Engineer: The target is a blue (type 1) copper domain-containing protein from a Gammaproteobacteria bacterium.

Target sequence: MKKTTQLLGIFLGAVWLNLAAAGNDVVNVEELDIEYAPDAITLQLGQTLHLVNKDPFFHNSRISVLKADGSEGTVVMKAKKELPNDETDFKFTKTGKYKIRCMVHDGMTAVVTVTK

Starting antibody Fv, with the heavy chain (HC) and light chain (LC) each numbered sequentially: VH: QVQLQQSDAELVKPGASVKISCKASGYTLKSITMHWAKQKPEQGLEWIGYIQSSGSIIKYNEKFKGKATLTADKSSSTAYMQLNSLTSEDSAVYFCKRISFSHWGQGTTLTVSS VL: DIQMTQSPASLSVSVGETVTITCRASENIDNLLAWYQQKQGKSPQLLVYAASKLADGVPSRFSGSGSGTQYSLKINSLQSEDFGSYYCQHLGPYTSTFGGGTRLEIK

Modelled complex:
Amino acid sequence: MKKTTQLLGIFLGAVWLNLAAAGNDVVNVEELDIEYAPDAITLQLGQTLHLVNKDPFFHNSRISVLKADGSEGTVVMKAKKELPNDETDFKFTKTGKYKIRCMVHDGMTAVVTVTK
Amino acid sequence: QVQLQQSDAELVKPGASVKISCKASGYTLKSITMHWAKQKPEQGLEWIGYIQSSGSIIKYNEKFKGKATLTADKSSSTAYMQLNSLTSEDSAVYFCKRISFSHWGQGTTLTVSS
Amino acid sequence: DIQMTQSPASLSVSVGETVTITCRASENIDNLLAWYQQKQGKSPQLLVYAASKLADGVPSRFSGSGSGTQYSLKINSLQSEDFGSYYCQHLGPYTSTFGGGTRLEIK
């Protein structure tokens, strides 16, 4: 009963950020090296988008509707200051495509596809 | 674990150019995001510039505009810094680092002999 | 551009003492400040980020504090392995500035 700690190292080394937990209530996205990881996200209504700032400076993620022509529409999550290690949770209320954009870092974007 | 491997030390003559490489391994991101810094003997660190290849974003410390040119190759996960018109003032150790604080390259020593 | 003034430039102390190193920014930097330790001939290593957050694996005898334009790194109960140089760095969205450094020597 005293040899149980050696299994802990195996599972963390083998699994990167796949679709981390199919059927999970939470979909994790890291803000790291001025990128969203992953930057293409699919989630179902009822799931929570979980953003975590892994950079040593702040980010300002805004979420807006992504229109068919590629332009951004209605803002559904306002930007706020996200300090290092701050976490942001958000639930979508409608299906469709959305864009996450950091308001302080040009080119830092992700696309979210929300399904039923 | 993330690793940043820099190219070997260089000994060059004044007026030459040099291209220092920094290869990232140990994780996969879509972009090469890299800061560069200079450290002269018995002096502090100076920030040179920053590149993020996916957004085509390149920023320079004003002091190094025209001296340094930053590029990146996504297919090889390698960032480059070219230094032009070298003088003895360019003799230093040059570091690459991820934008995150904990991952630095080992340094590349540049010696410009007059 | 933001200027970072670090003090003292050098400091001689004994093992077991408490050390404080300071950095002053020319304007408010919103706690976007890191502290590094650099051993002779090695790359800098992160100690503190966001002014007060300890990096993974860094001993708890290190702590950062401050806000606005004034920031400090404190080393409690100095150990022999704490010799080296210490640097602060401001990290803006795209740009940064290092402090001049502090050389920490054993007395």
């Amino acid at each position: 009963m005293k040899k149980t700690t050696q299994l802990l190292g195996i599972f963390l080394g083998a699994v990167w950020l796949n679709l981390a937990a199919a059927g999970n209530d939470v979909v994790n996205v890291e803000e790291l090296d001025i990128e969203y990881a992953p930057d293409a996200i699919t989630l179902q209504l009822g799931q929570t988008l979980h953003l975590v700032n892994k950079d040593p400076f702040f980010h300002n993620s805004r979420i807006s509707v992504l229109k068919a022509d590629g332009s951004e529409g209605t803002v559904v999550m306002k930007a706020k200051k996200e300090l290092p290690n701050d976490e942001t949770d958000f639930k979508f209320t409608k299906t469709g495509k959305y864009k996450i954009r950091c308001m302080v870092h040009d080119g830092m974007t992700a696309v979210v596809t929300v399904t039923k | 674990q993330v690793q940043l491997q820099q190219s070997d030390a260089e000994l060059v003559k004044p007026g030459a150019s040099v291209k220092i490489s920094c290869k990232a391994s140990g994780y996969t991101l879509k972009s090469i995001t890299m800061h560069w810094a200079k450290q002269k003997p018995e002096q502090g660190l100076e920030w040179i510039g920053y590149i993020q290849s996916s957004g085509s974003i390149i920023k320079y410390n004003e002091k190094f505009k025209g001296k340094a040119t930053l590029t990146a190759d996504k297919s090889s996960s390698t960032a480059y810094m070219q230094l032009n018109s070298l003088t003895s003032e360019d003799s230093a150790v040059y570091f690459c680092k991820r934008i995150s604080f904990s991952h630095w390259g080992q340094g590349t020593t540049l010696t410009v002999s007059s | 551009d933001i200027q970072m003034t670090q003090s003292p430039a050098s400091l001689s102390v004994s093992v077991g003492e408490t050390v404080t190193i300071t950095c002053r920014a020319s304007e408010n930097i919103d706690n976007l400040l890191a502290w590094y330790q650099q051993k002779q001939g090695k790359s800098p290593q992160l100690l503190v980020y966001a002014a007060s957050k300890l990096a993974d694996g860094v001993p708890s005898r290190f702590s950062g504090s401050g806000s606005g334009t004034q920031y400090s790194l404190k080393i409690n109960s100095l150990q022999s392995e704490d010799f080296g140089s210490y640097y602060c760095q401001h990290l803006g969205p795209y740009t940064s500035t290092f402090g001049g450094g502090t050389r920490l020597e054993i007395k």

Analyst: All structures and binding outcomes here are computed predictions, with no experimental measurement behind them.

Engineer: What does LC K53R do in CDR-L2?

Analyst: It scores about level with the starting design, which remains the current lead. Lysine only grazes target P84 and N85, while arginine hydrogen-bonds to the P84 backbone. However, LC Y49 and HC T33 lose their hydrogen bonds to the target, which may offset the gain.

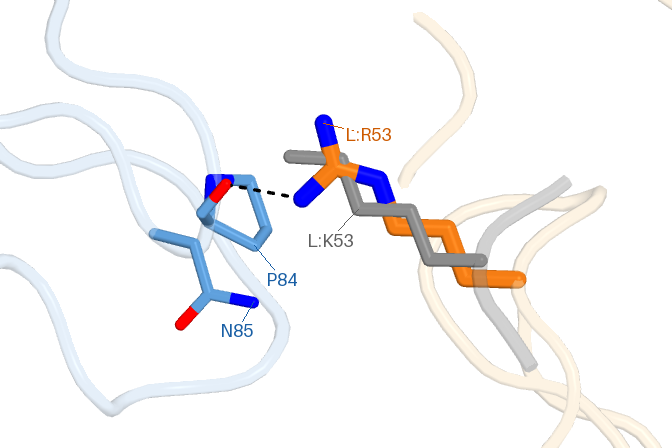
LC K53R beside target P84 and N85, with the old side chain gray, the new one orange and target residues blue. In every panel, a dashed line is a polar contact in that particular model; the text counts only contacts that most of the models share.

Engineer: What about HC G26S in CDR-H1 with LC P93Y in CDR-L3?

Analyst: Predicted binding is essentially unchanged, and neither is kept. HC position 26 makes no lasting target contact either way. LC 93 trades a backbone hydrogen bond to target H105 for packing against F58, V104 and H105, while HC S31 loses its backbone bond to target E35.

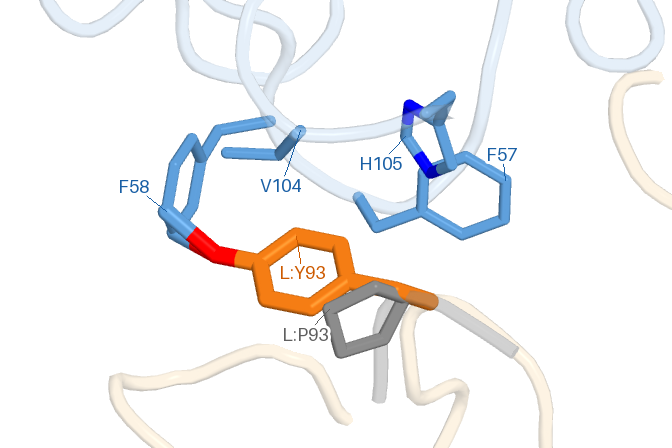
LC P93Y with target F57, F58, V104 and H105.

Engineer: And HC F101Y, in CDR-H3?

Analyst: This mutant scores much like the current lead and is set aside. Neither ring holds a steady contact with the target, so the added hydroxyl apparently has nothing to offer.

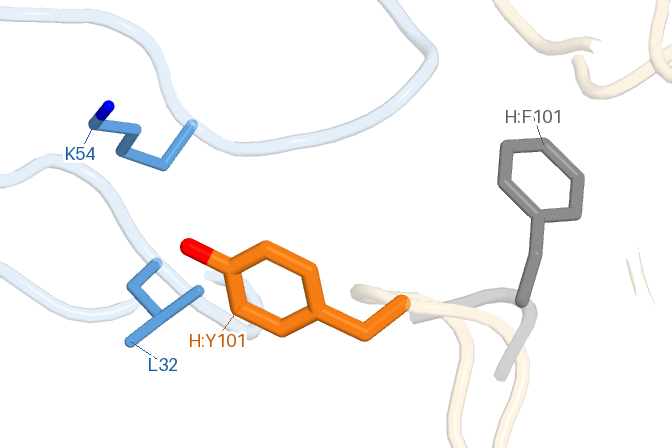
HC F101Y with target L32 and K54, the old binder overlaid on the new pose.

Engineer: How does HC L29I fare in CDR-H1?

Analyst: There is no real change in predicted binding, so leucine stays. It rests against target D33, and isoleucine gives up that contact, suggesting it contributes little.

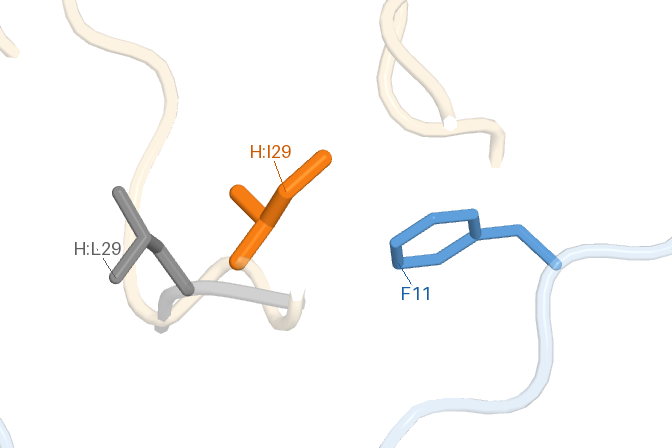
HC L29I with target F11, the old binder overlaid on the new pose.

Engineer: What happens with LC L91P in CDR-L3?

Analyst: It is predicted to bind better and becomes the current lead. Leucine packs against target P56, whereas proline reaches F57 as well. LC P93 now meets target F57, LC Y94 meets F58, and HC I99 gains a backbone hydrogen bond to target D33, although HC L29 and S31 lose contacts. Proline restricts the backbone, so it may shape the loop to fit this hydrophobic patch.

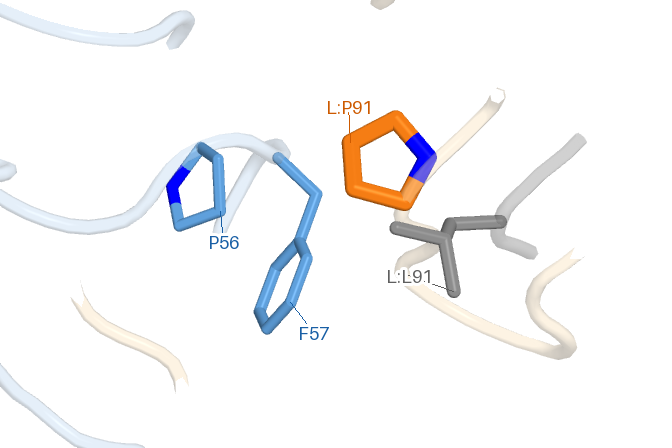
LC L91P with target P56 and F57.

Engineer: What about HC S54I in CDR-H2 together with LC Y94G in CDR-L3?

Analyst: The pair scores far below the current lead and is dropped. HC S54 has no steady target contact in the lead, while LC Y94 lies against target F58 and V104. Glycine removes that ring and could loosen the loop. But the mutant cannot be placed on the target reliably, and the effects of the two substitutions cannot be separated.

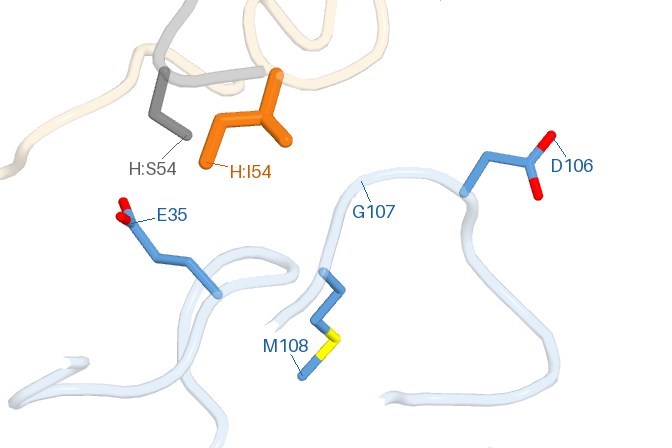
HC S54I with target E35, D106, G107 and M108.

Engineer: And HC I99G, in CDR-H3?

Analyst: Predicted binding is worse, so isoleucine stays. It packs against target D33, I34, P56 and F57, and its backbone hydrogen-bonds to D33. Glycine only brushes D33 and P56, suggesting that this spot needs a side chain to fill it.

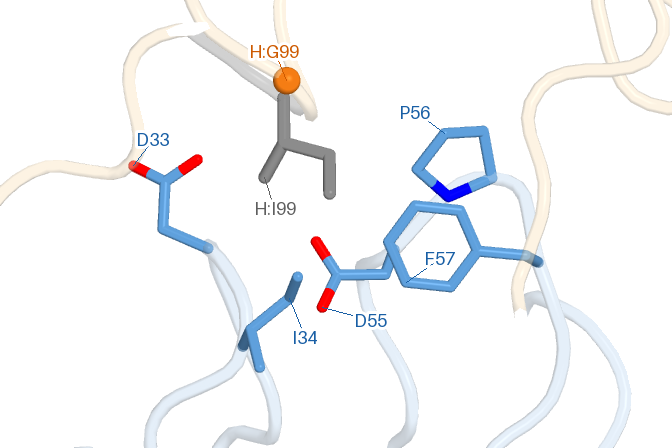
HC I99G with target D33, I34, D55, P56 and F57.

Engineer: What does LC L33V do in CDR-L1?

Analyst: It scores above the current lead and takes its place. Neither leucine nor valine steadily touches the target, and HC I99 loses its backbone bond to target D33, so the contacts don't explain the gain. A smaller side chain might let the loop settle differently.

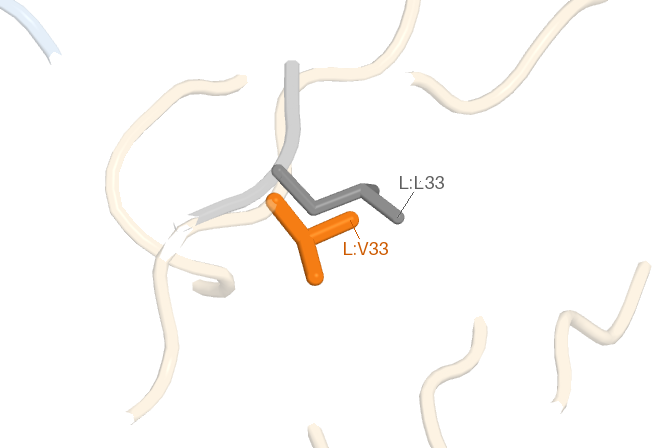
LC L33V, with no target residue near enough to draw.

Engineer: How about LC P93F in CDR-L3?

Analyst: That mutant is predicted to bind worse, and proline stays. Proline packs against target F57, F58 and V104; phenylalanine swaps F58 for H105. The HC contacts shift too: L29 and K30 gain some, but S31 and T33 lose hydrogen bonds and Y50 leaves target I34. Tyrosine here made little difference in an earlier design, alongside HC G26S, so the cost may depend on the surrounding residues and not simply on bulk.

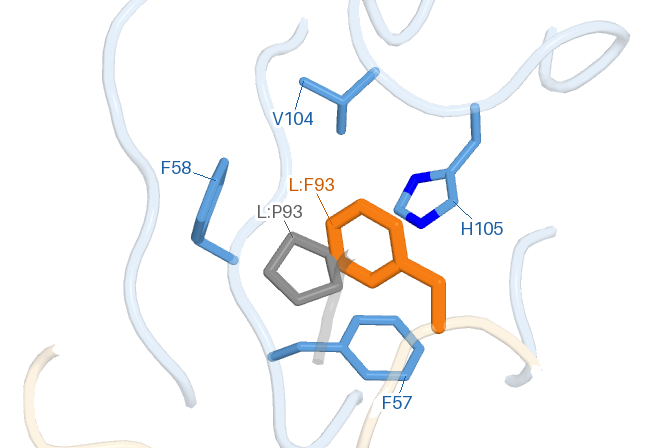
LC P93F with target F57, F58, V104 and H105.

Engineer: What about the framework substitution LC Y49F with LC Y94R in CDR-L3?

Analyst: Together they score below the current lead and are not kept. Phenylalanine lacks the hydroxyl that bonds to target N85. Arginine barely reaches target V104, where tyrosine packs against both it and F58, and a charged side chain plausibly suits that nonpolar surface less well. HC S31 also loses a hydrogen bond to target E35. Either substitution could be responsible.

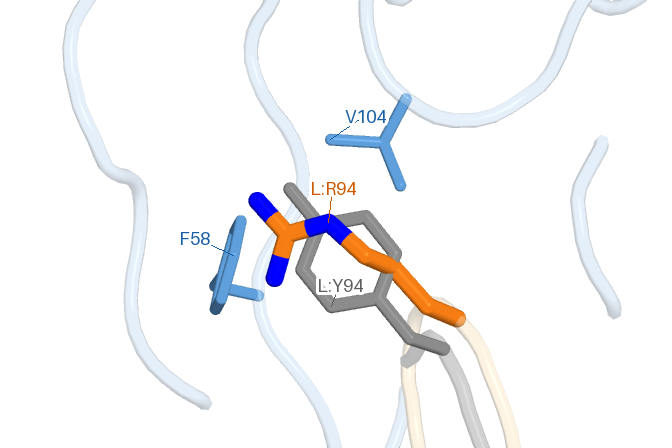
LC Y94R with target F58 and V104.

Engineer: And HC K30R in CDR-H1 combined with HC I99T in CDR-H3?

Analyst: This mutant is predicted to bind better, making it the current lead. Lysine hardly touches target E35 and D39, while arginine forms salt bridges with both and hydrogen-bonds to the Y36 backbone. Threonine keeps isoleucine's packing on target P56 and F57, trades I34 for D33 and D55, and hydrogen-bonds to D33 through both side chain and backbone. Its methyl and hydroxyl seem suited to a spot where nonpolar and acidic residues meet. Both substitutions look useful, but neither is tested alone.

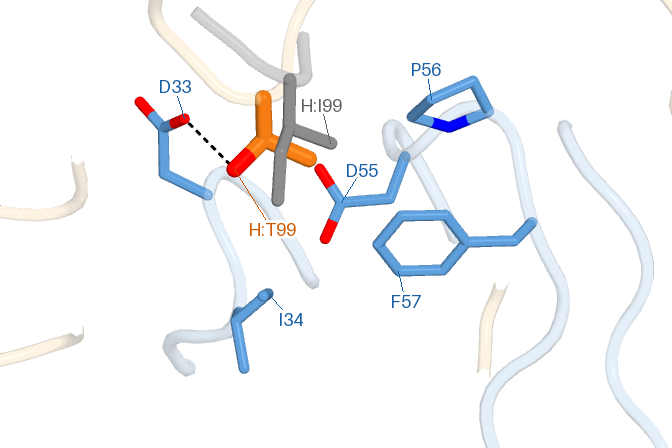
HC I99T with target D33, I34, D55, P56 and F57.

Engineer: What comes of LC L32E in CDR-L1 with LC K53R in CDR-L2?

Analyst: The combination scores below the current lead, so it is dropped. Leucine packs against target F57, F58 and P84. Glutamate keeps F57 and hydrogen-bonds to the F58 backbone, but loses the other packing. LC 53 only skims target N85 with either side chain. HC Q52 and I57 also lose packing on target I34 and M108, respectively.

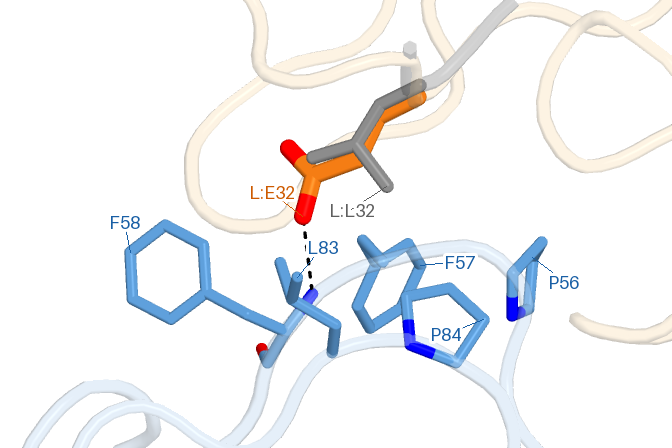
LC L32E with target P56, F57, F58, L83 and P84.

Engineer: What about LC A55G in CDR-L2?

Analyst: It scores about the same, and alanine stays. Neither residue has a steady target contact, and the methyl group seems to matter little.

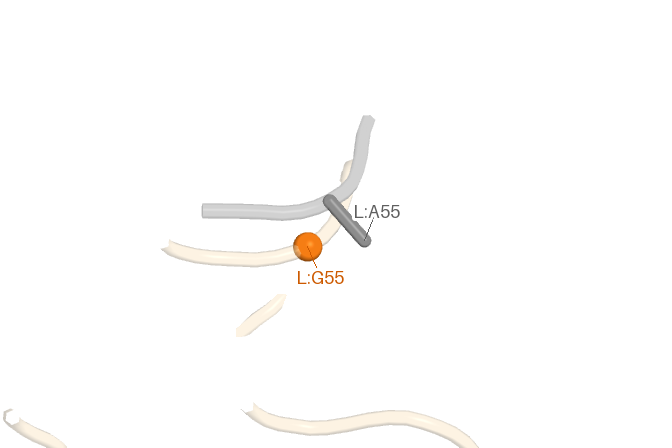
LC A55G, with no target residue within drawing range.

Engineer: And LC L32E by itself?

Analyst: It is predicted to bind worse than the current lead, so it needs no help from LC K53R to do harm. Again glutamate exchanges packing on target F58 and P84 for a bond to the F58 backbone, and HC I57 leaves target M108. That bond probably cannot repay the cost of putting a charge against a hydrophobic patch.

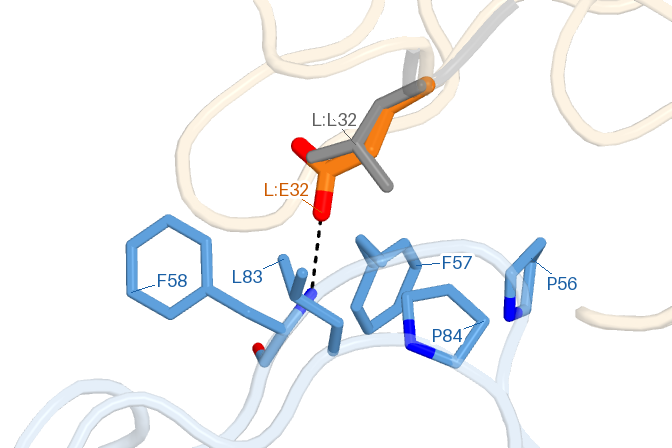
LC L32E with target P56, F57, F58, L83 and P84.

Engineer: What does HC T33S do in CDR-H1?

Analyst: It scores far below the current lead and is not kept. Threonine packs against target D33 and hydrogen-bonds to its backbone, whereas serine scarcely touches it. HC Y50 and Q52 also lose their hold on target I34, despite new contacts from HC R30, S31 and T99. Serine still has a hydroxyl, so the missing methyl probably helps position that group and its neighbors.

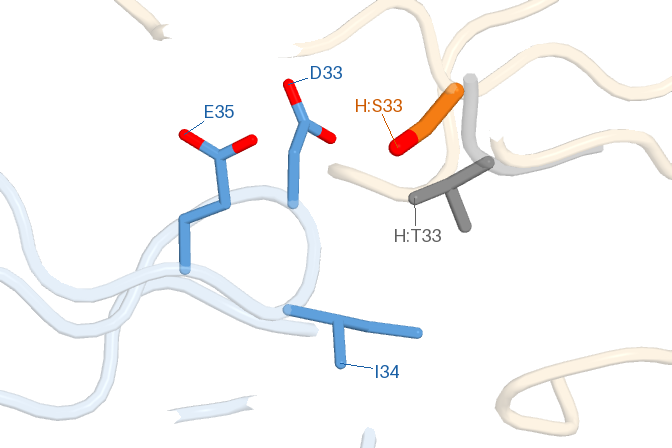
HC T33S with target D33, I34 and E35.

Engineer: Which design comes out best overall?

Analyst: The one carrying LC L91P, LC L33V, HC K30R and HC I99T. It is predicted to bind far better than the start, with moderate confidence in the modelled interface.

Its sequence: VH: QVQLQQSDAELVKPGASVKISCKASGYTLRSITMHWAKQKPEQGLEWIGYIQSSGSIIKYNEKFKGKATLTADKSSSTAYMQLNSLTSEDSAVYFCKRTSFSHWGQGTTLTVSS VL: DIQMTQSPASLSVSVGETVTITCRASENIDNLVAWYQQKQGKSPQLLVYAASKLADGVPSRFSGSGSGTQYSLKINSLQSEDFGSYYCQHPGPYTSTFGGGTRLEIK

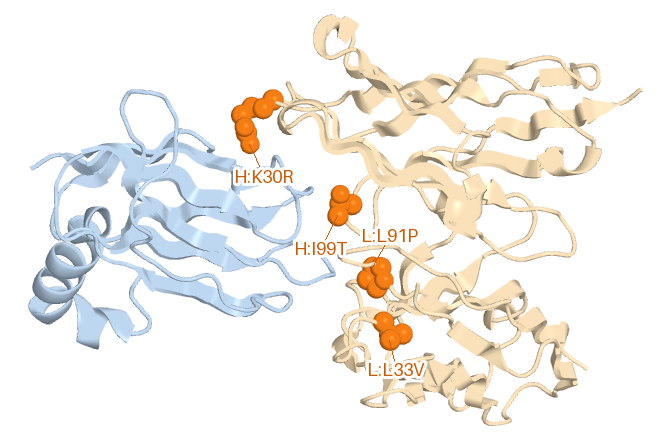
The whole final complex, with the target pale blue, the binder pale orange and side chains that differ from the start as orange spheres.

Engineer: What does this target want from a binder?

Analyst: The predictions favor charged and hydrogen-bonding partners for its acidic stretch. HC R30 pairs with target E35 and D39, while HC R98 and the threonines at HC 33 and 99 hold target D33. HC Y50 and Q52 cover the adjacent I34.

For the hydrophobic surface of target P56, F57, F58, P84 and V104, they favor nonpolar or aromatic side chains: LC L32, P91, P93 and Y94. Around the edges, LC D30 pairs with target K81 and HC I57 lies along target H105 to M108. Valine is preferred to leucine at LC 33, without steady contact.

They argue against serine at HC 33, glycine at HC 99, glutamate at LC 32 and phenylalanine at LC 93. Replacing LC Y94 also looks risky, though that evidence comes only from paired substitutions.